# Fitting a minibinder to a HicB-like antitoxin

Let's begin with a phenylalanine. It sits in a loop near the end of our target, the HicB-like antitoxin domain-containing protein from the Parcubacteria group, and offers a binder both a ring to lean on and a backbone to hydrogen-bond with.

Here is the target: MVKNSKKTAAIKTQYGLFTAVFEPETDMGGYVVTAPKVQGAVSWGKNLAQAKKMIAECIEGAIEARIISEAVKEGNVRFTAGAKRIPSFA

And here is our starting minibinder, 64 residues long: SNLSPKQQKILQIWADFFAELIKQVPDEEQKEVLVDLYADEIVHVVGPGLTKEEAKEAIREKMQ

Backbone model:
């Protein structure tokens, strides 16, 4: 029976500090990483350092998507047809 | 697509998340813009083996 050791770390992002949870991946190695307080924020890294980098980007992306979607929902933002840029908030 | 089971799971989680956000947007034209925009993020997060069109379809499936 494999000993499961969840690791947690504080992840610095442009939007503040978030707890991330790292679970070792047995099939491919590395870590699956999530940020429990940020819905959608899940990724993987081949080692702890990469997983930390990936989840920081995922946290920022999930937060930005929520902000952008709300602004579009409320009619405060409207993208032009064919726009290919990252949202104006980034 | 040639995704590992782990990549497929990550794809579905992100597709579900983005679909829930997009479903609340009343403007149908803007929904399609957001599908296209968020598919780019999914491709980035999931990595090699996923096309943008596959990511868009995953979001659309969750929007139904």
């Amino acid at each position: 029976m494999v000993k499961n050791s969840k690791k947690t770390a504080a992840i610095k992002t442009q939007y503040g500090l978030f707890t991330a949870v790292f679970e070792p991946e047995t099939d491919m190695g590395g870590y699956v990483v999530t940020a429990p307080k940020v819905q959608g924020a899940v990724s993987w890294g081949k080692n702890l350092a990469q997983a930390k980098k990936m989840i920081a980007e995922c946290i920022e992306g999930a937060i930005e998507a929520r902000i952008i979607s709300e602004a579009v929902k409320e009619g405060n933002v409207r993208f032009t047809a064919g726009a290919k840029r990252i949202p104006s908030f980034a | 697509s040639n995704l590992s089971p782990k990549q497929q799971k990550i794809l579905q989680i992100w597709a579900d998340f983005f679909a829930e956000l997009i479903k609340q947007v009343p403007d149908e034209e803007q929904k399609e813009v957001l599908v296209d925009l968020y598919a780019d993020e999914i491709v980035h997060v999931v990595g090699p083996g996923l096309t943008k069109e596959e990511a868009k379809e995953a979001i659309r499936e969750k929007m139904q």

Every complex we discuss is modelled, and every outcome is computed from those models rather than measured.

That phenylalanine is the target's Phe79, and the binder's second helix meets it with Gln30, Val33 and Leu34. The binder's first helix lays Ile10 and Trp14 against a target strand around Val42, and both helices touch the target helix carrying Ala65. Each mutant is made from the best design so far, the working design, and compared with it.

## Along the target helix

We start with Val25Gln/Tyr38Met. Val25, in the binder's connecting loop, rests on the target's Val72 and Lys73, while Tyr38, in the second helix, hydrogen-bonds to target Ser69 and the Ala65 backbone. The pair is predicted to bind far worse. Gln25 adds hydrogen bonds to Ser69 and Lys73, but Met38 loses the tyrosine's, and binder Leu34 leaves Val72. Either edit could be responsible.

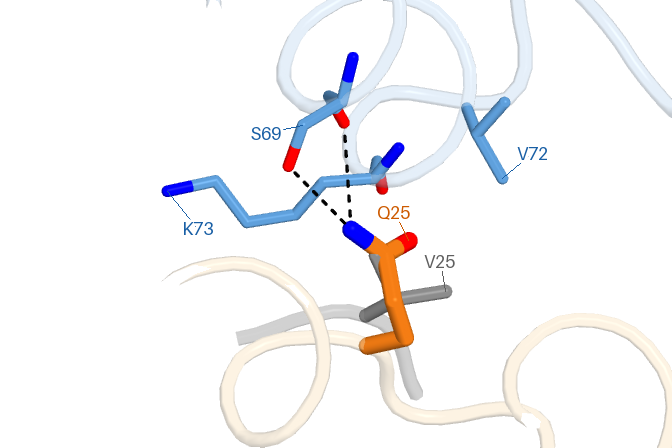
Val25Gln, with the old side chain in gray, the new one in orange, and target Ser69, Val72 and Lys73 in blue. Here and below, any dashes link polar atoms that lie close in one sampled model; some don't hold up in repeat predictions, and the text doesn't count them.

Now take Glu41Lys, where the second-helix glutamate only grazes target Glu57 and Gly61. The calculation favors this mutant, and it becomes the working design. Lys41 hydrogen-bonds to the backbone of Glu57. Part of the benefit probably comes from removing a negative charge beside an acidic stretch of the target.

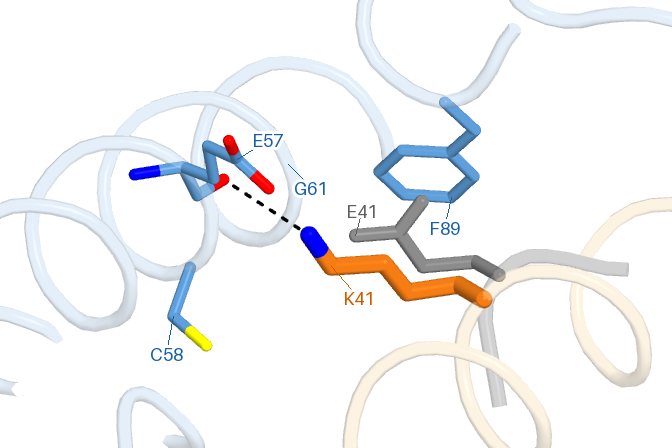
Glu41Lys beside target Glu57, Cys58, Gly61 and Phe89.

Back in the loop, Val25Phe puts a ring where valine meets target Val72 and Lys73. This is expected to reduce affinity sharply. The model finds no reliable placement for the binder, so we can only infer that the ring is too bulky here.

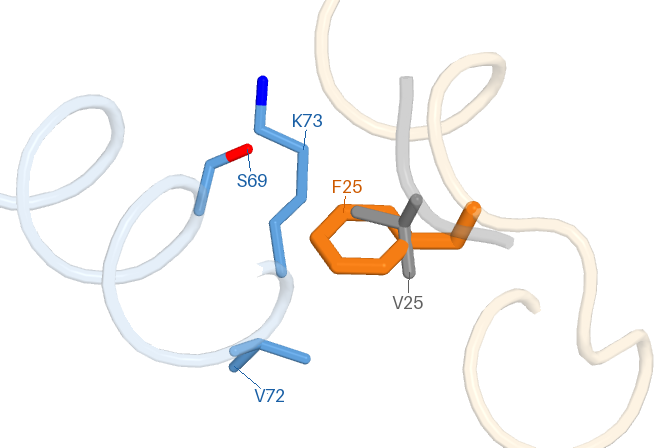
Val25Phe near target Ser69, Val72 and Lys73.

## The strands and the Phe79 loop

Ile10Lys/Leu34Gln changes both helices: Ile10 lies on target Val42 and Ser43, and Leu34 on target Val72 and Phe79. By the model, this mutant is far less likely to bind. No convincing complex emerges. Both edits put polar groups into hydrophobic contacts, a plausible cost that we cannot divide between them.

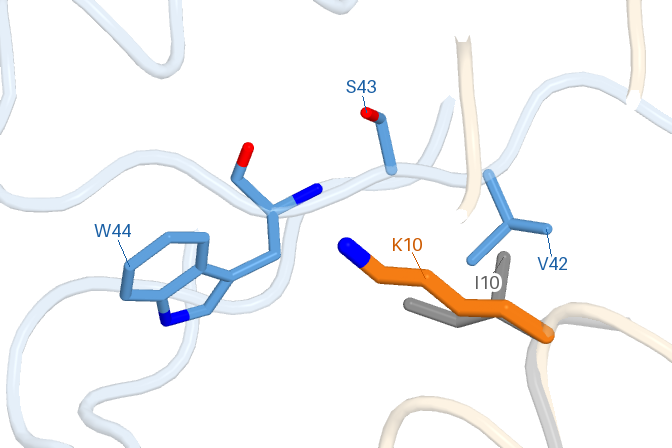
Ile10Lys, laid onto the earlier design's pose, with target Val42, Ser43 and Trp44.

Consider Lys6Met/Gln30Tyr/Lys41Ser. Lys6, in the first helix, touches target Glu25, Val32 and Trp44; Gln30 meets target Val72, Arg78 and Phe79; and Lys41 bonds to the target's Glu57 backbone. Together the edits are predicted to impair binding. Met6 adds target Met28 and Tyr30 keeps the glutamine's partners, but Ser41 trades its hydrogen bond for contact with target Phe89. Binder Glu29 also loses its salt bridge to Arg78, and these losses may outweigh the new packing.

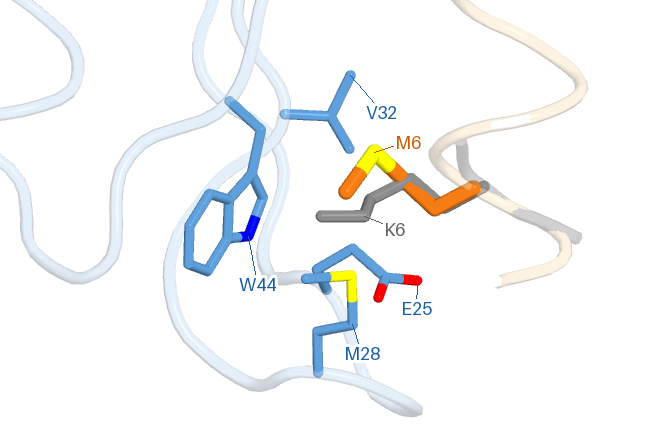
Lys6Met among target Glu25, Met28, Val32 and Trp44.

Leu37Phe enlarges a second-helix residue nestled against the target's Phe79, Lys84 and Arg85. It is strongly disfavored by the calculation. The ring keeps Phe79 and reaches target Ile86 but gives up Lys84 and Arg85, while binder Lys52 ends up near the like-charged Lys84. Leucine seems to fit this loop better.

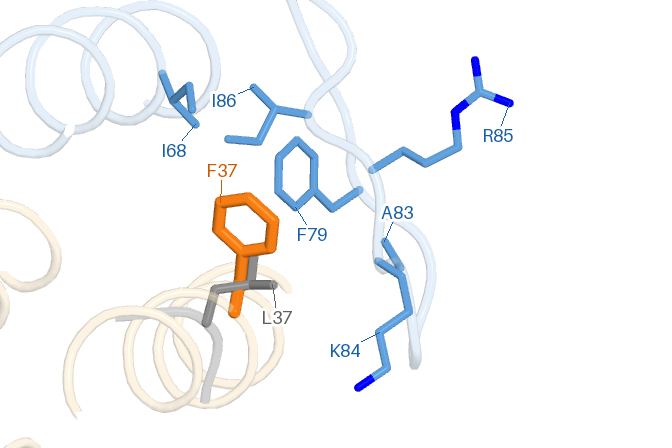
Leu37Phe with target Phe79, Lys84, Arg85 and Ile86.

## Both ends of the target helix

In Leu21Phe/Lys41Pro, we replace a first-helix leucine lying across target Ala65, Arg66 and Ser69, along with the lysine bonded to target Glu57. Predicted binding is much worse. Phe21 keeps the same neighbours, while Pro41 loses the hydrogen bond and touches target Ile86 and Phe89. Proline tends to disrupt helices, which makes it a suspect, although it is not tested alone.

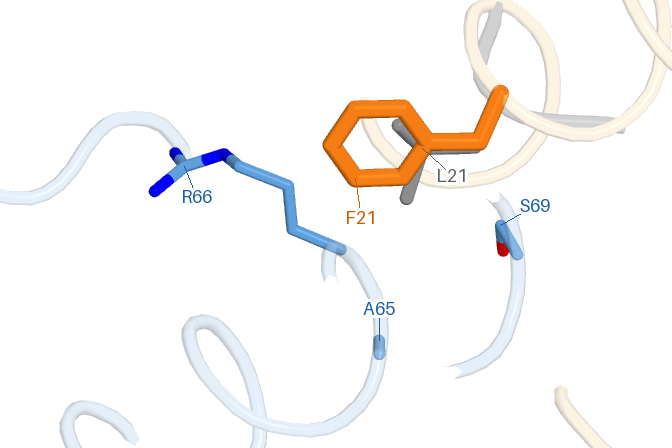
Leu21Phe against target Ala65, Arg66 and Ser69.

Gln24Glu places an acid at the end of the first helix, where glutamine touches target Lys73. Expected affinity hardly moves, so we keep glutamine. Glu24 touches Lys73 without forming a salt bridge, and a new bridge between binder Lys6 and target Glu25 brings no evident benefit.

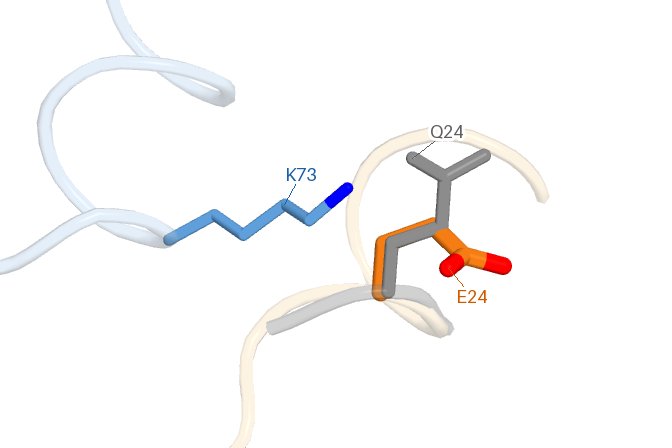
Gln24Glu next to target Lys73.

Asp40Gln/Val45His alters the second helix, where Asp40 brushes target Lys84 and Val45 sits on target Cys58. The model makes this pair much less likely to bind. Gln40 stays peripheral, while His45 spreads over target Met54, Glu57 and Cys58. Crowding by the larger histidine is plausible, though the lost charge at position 40 could matter too.

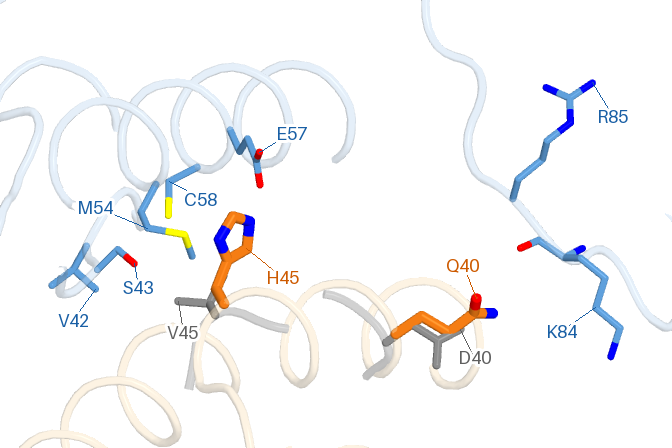
Val45His and Asp40Gln with target Met54, Glu57, Cys58 and Lys84.

## From the edges to the centre

Next comes Lys6Arg/Gln24Glu/Asp27Gln. Lys6 lies against target Glu25, Val32 and Trp44, Gln24 touches target Lys73, and the binder's loop residue Asp27 forms a salt bridge with target Arg78. The calculation strongly disfavors the combination, and gives no trustworthy arrangement to inspect. Since Gln24Glu alone is neutral, suspicion falls on the bulkier arginine or the removal of the bridging acid.

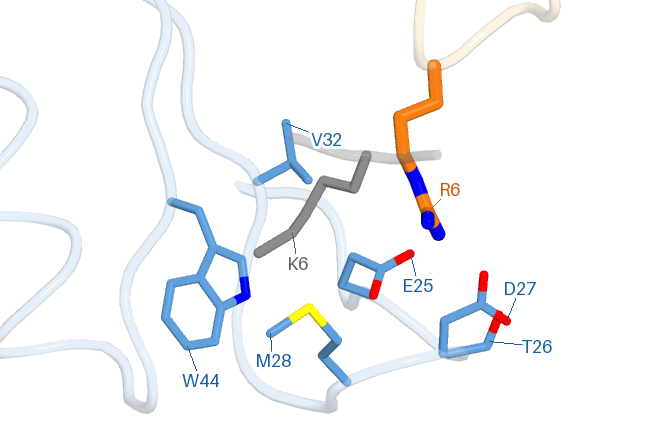
Lys6Arg, laid onto the earlier design's pose, near target Glu25, Met28, Val32 and Trp44.

Lys6Val/Tyr38Phe shortens that same lysine and removes the hydroxyl from a tyrosine that touches target Ile86 and hydrogen-bonds to target Ala65 and Ser69. This mutant is predicted to bind better, and both edits enter the working design. Val6 meets target Glu25 and Met28, while Phe38 settles among target Ala65, Ile68, Ile86 and Phe89. Those nonpolar surroundings may suit a plain ring, but we cannot credit either edit separately.

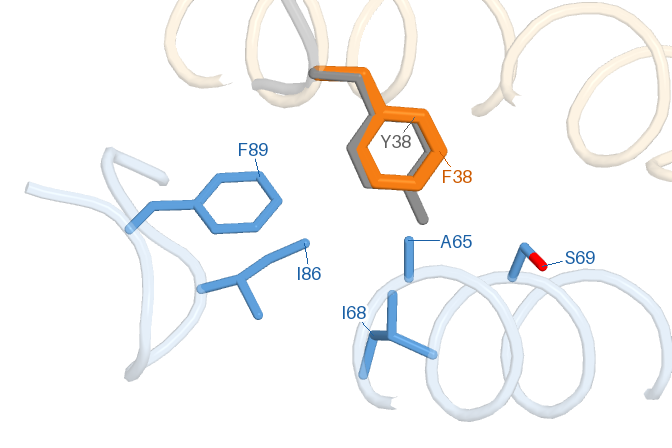
Tyr38Phe among target Ala65, Ile68, Ser69, Ile86 and Phe89.

With Ile10Phe/Phe18Tyr, two first-helix residues grow: Ile10, on target Val42 and Ser43, and Phe18, on target Ala65. The pair is expected to reduce affinity. Phe10 additionally reaches target Val32 and Trp44, and Tyr18 stays on Ala65, so the contacts do not explain the decline.

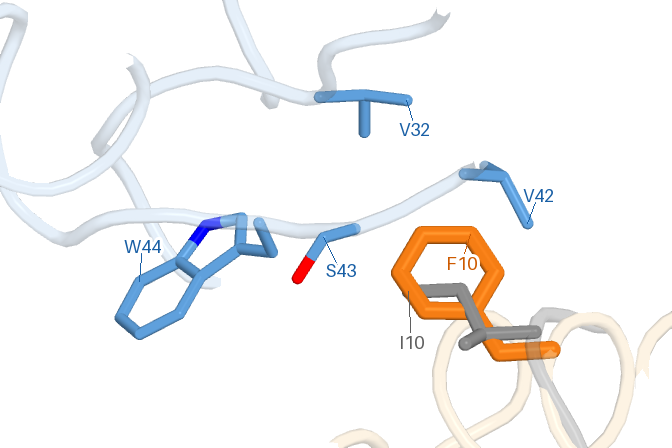
Ile10Phe facing target Val32, Val42, Ser43 and Trp44.

What about Phe17Tyr/Phe18Leu/Val45Ala? In the first helix, Phe17 covers target Gln39, Gly40 and Ala62, and Phe18 touches target Ala65; in the second, Val45 touches target Cys58. These edits are predicted to improve binding, and we carry all three forward. Tyr17 hydrogen-bonds to the Ala62 backbone, Leu18 hardly reaches Ala65, and the Ala45 backbone bonds to target Ser43. Binder Trp14 also gains a bond to the Gly40 backbone. Perhaps the smaller side chains let the binder seat more closely, though no edit is isolated.

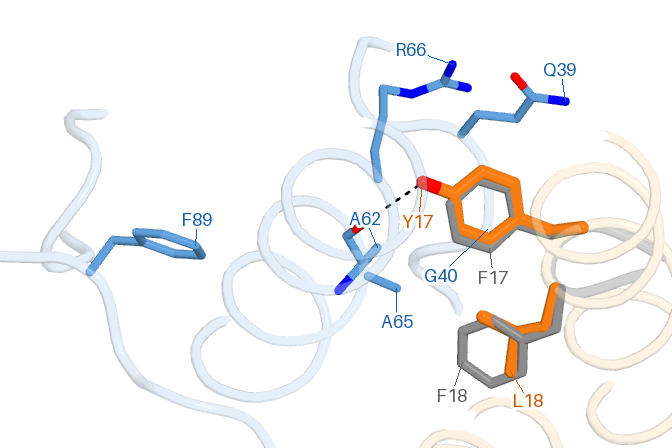
Phe17Tyr and Phe18Leu with target Gln39, Gly40, Ala62 and Ala65.

## The face of the second helix

Gln7Glu/Leu34Met changes a first-helix glutamine on target Met28 and the leucine against target Ser69, Val72 and Phe79. The calculation sees little difference, and the working design stays. Both new residues keep the old partners, suggesting that methionine can supply the hydrophobic contact at position 34.

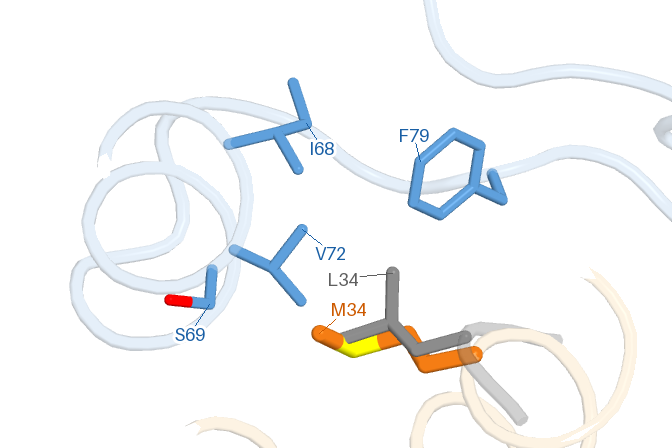
Leu34Met against target Ser69, Val72 and Phe79.

Then we have Val25Ile/Lys41Ile. Val25 still rests on target Val72 and Lys73. Lys41 by now bonds to the target's Gly61 backbone, touches Ala65 and Ile86, and forms a salt bridge with Glu64. Predicted binding is about the same, and neither edit is kept. Ile25 adds target Ser69, while Ile41 lies against target Gly61, Ile86 and Phe89. Packing may compensate for the lost polar contacts, so a positive charge at 41 looks optional.

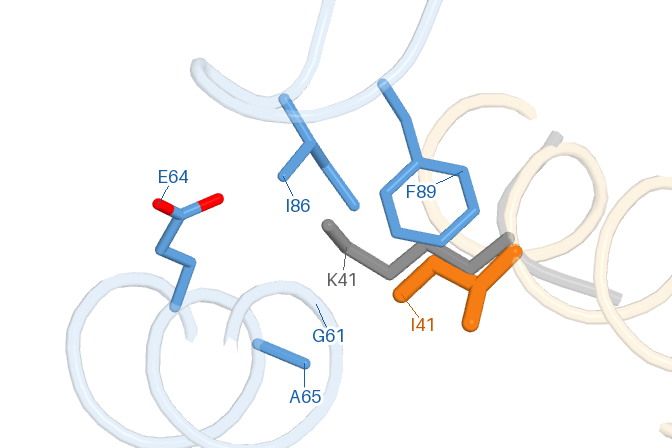
Lys41Ile near target Gly61, Glu64, Ile86 and Phe89.

## Around Val42 and the outlying loops

Ile10Met/Trp14Leu replaces the isoleucine on target Val42 and Ser43, plus a tryptophan that touches target Cys58 and Ala62 and hydrogen-bonds to the Gly40 and Val42 backbones. A large loss of affinity is expected. Met10 shifts to target Ser43 and Trp44, and Leu14 touches only Val42. Leucine can neither fill the indole's space nor donate its hydrogen bond, a likely cost, although Met10 may contribute.

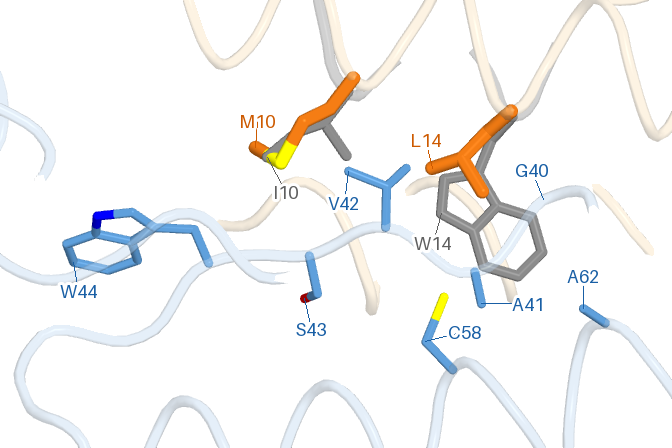
Trp14Leu and Ile10Met with target Gly40, Val42, Ser43, Trp44, Cys58 and Ala62.

In Gln7Glu/Gln30Arg, the first glutamine touches target Met28, while the second meets target Val72 and Arg78 and bonds to the Phe79 backbone. This mutant is about as likely to bind, by the model, and is not adopted. Glu7 keeps Met28, but Arg30 retains only Val72, and binder Asp27 and Glu29 lose their salt bridges to Arg78. Those polar links may matter less than they appear to.

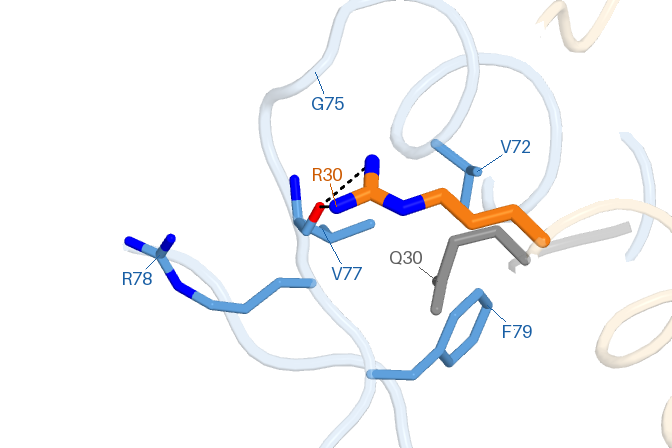
Gln30Arg beside target Val72, Arg78 and Phe79.

Ile10Arg/Asp27Val exchanges the isoleucine on target Val42 and Ser43 and the binder aspartate paired with target Arg78. It is predicted to impair binding severely. Arg10 keeps both neighbours and adds target Trp44, while Val27 makes no lasting contact. Because the previous mutant tolerates losing the salt bridge, a charge pressed against the strand seems a likelier cause, though valine might also disturb the binder's loop.

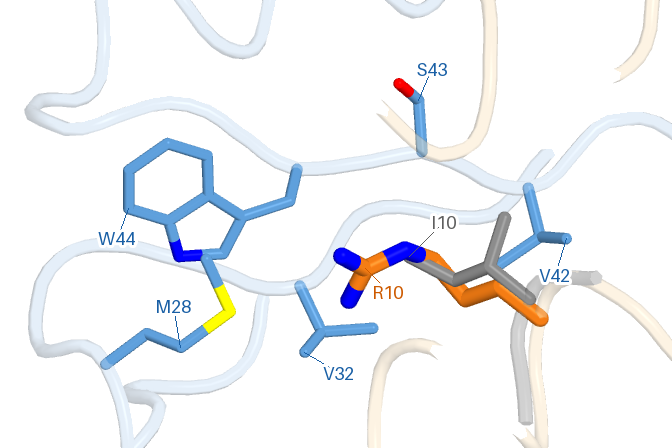
Ile10Arg facing target Val42, Ser43 and Trp44.

Ser4Arg/Gln7Pro takes us to the binder's N-terminal end, where both original residues touch target Met28. Expected affinity is essentially unchanged, so the working design stands. Arg4 forms a salt bridge with the target's Asp27, and Pro7 stays on Met28. Proline is probably tolerated because it lies so near the start of the helix.

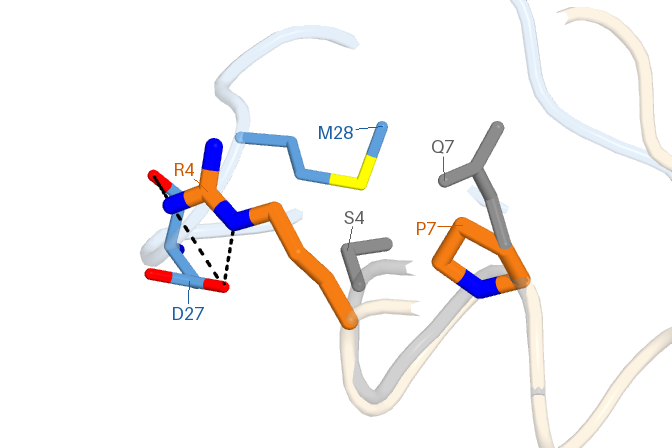
Ser4Arg and Gln7Pro with target Asp27 and Met28.

## The whole interface

The best design overall carries Lys6Val/Phe17Tyr/Phe18Leu/Tyr38Phe/Glu41Lys/Val45Ala, and it is predicted to bind far better than the start, with a confidently modelled interface.

Its sequence is: SNLSPVQQKILQIWADYLAELIKQVPDEEQKEVLVDLFADKIVHAVGPGLTKEEAKEAIREKMQ

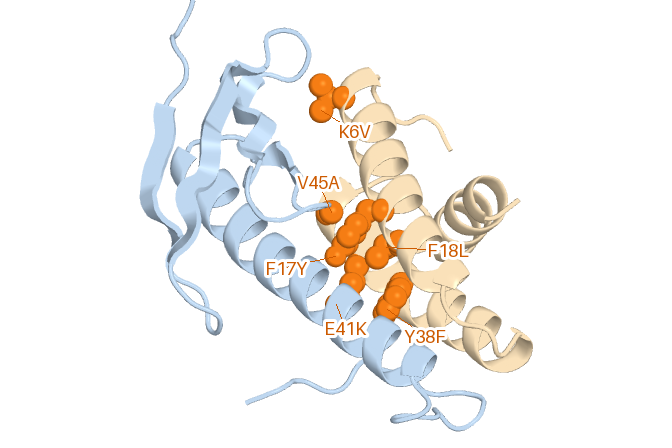
The final complex, with the target in pale blue, the binder in pale orange, and side chains that differ from the start as orange spheres.

So what does this target want? Against its Val42 strand and the adjoining loop, the predictions favor a first helix with aliphatic Ile10, followed by Trp14 and Tyr17, whose rings combine packing with hydrogen bonds to the target backbone. Along the target helix and the Phe79 loop, they favor a hydrophobic binder surface: valine or isoleucine at 25, leucine or methionine at 34, leucine at 37 and phenylalanine at 38. Binder position 41 does better with lysine than with glutamate, and appears to accept isoleucine. Smaller side chains at 6, 18 and 45 are favored too, although, like Tyr17 and Phe38, only as parts of combined edits. Binder positions 4, 7, 24 and 30 show some latitude.

The predictions argue against phenylalanine at binder positions 25 and 37. Less certainly, since the edits come in groups, they also argue against positive charge at 10, losing the tryptophan at 14, proline at 41 and bulk at 45. In these models, a side chain that fits its space tends to serve better than one that simply touches more of the target.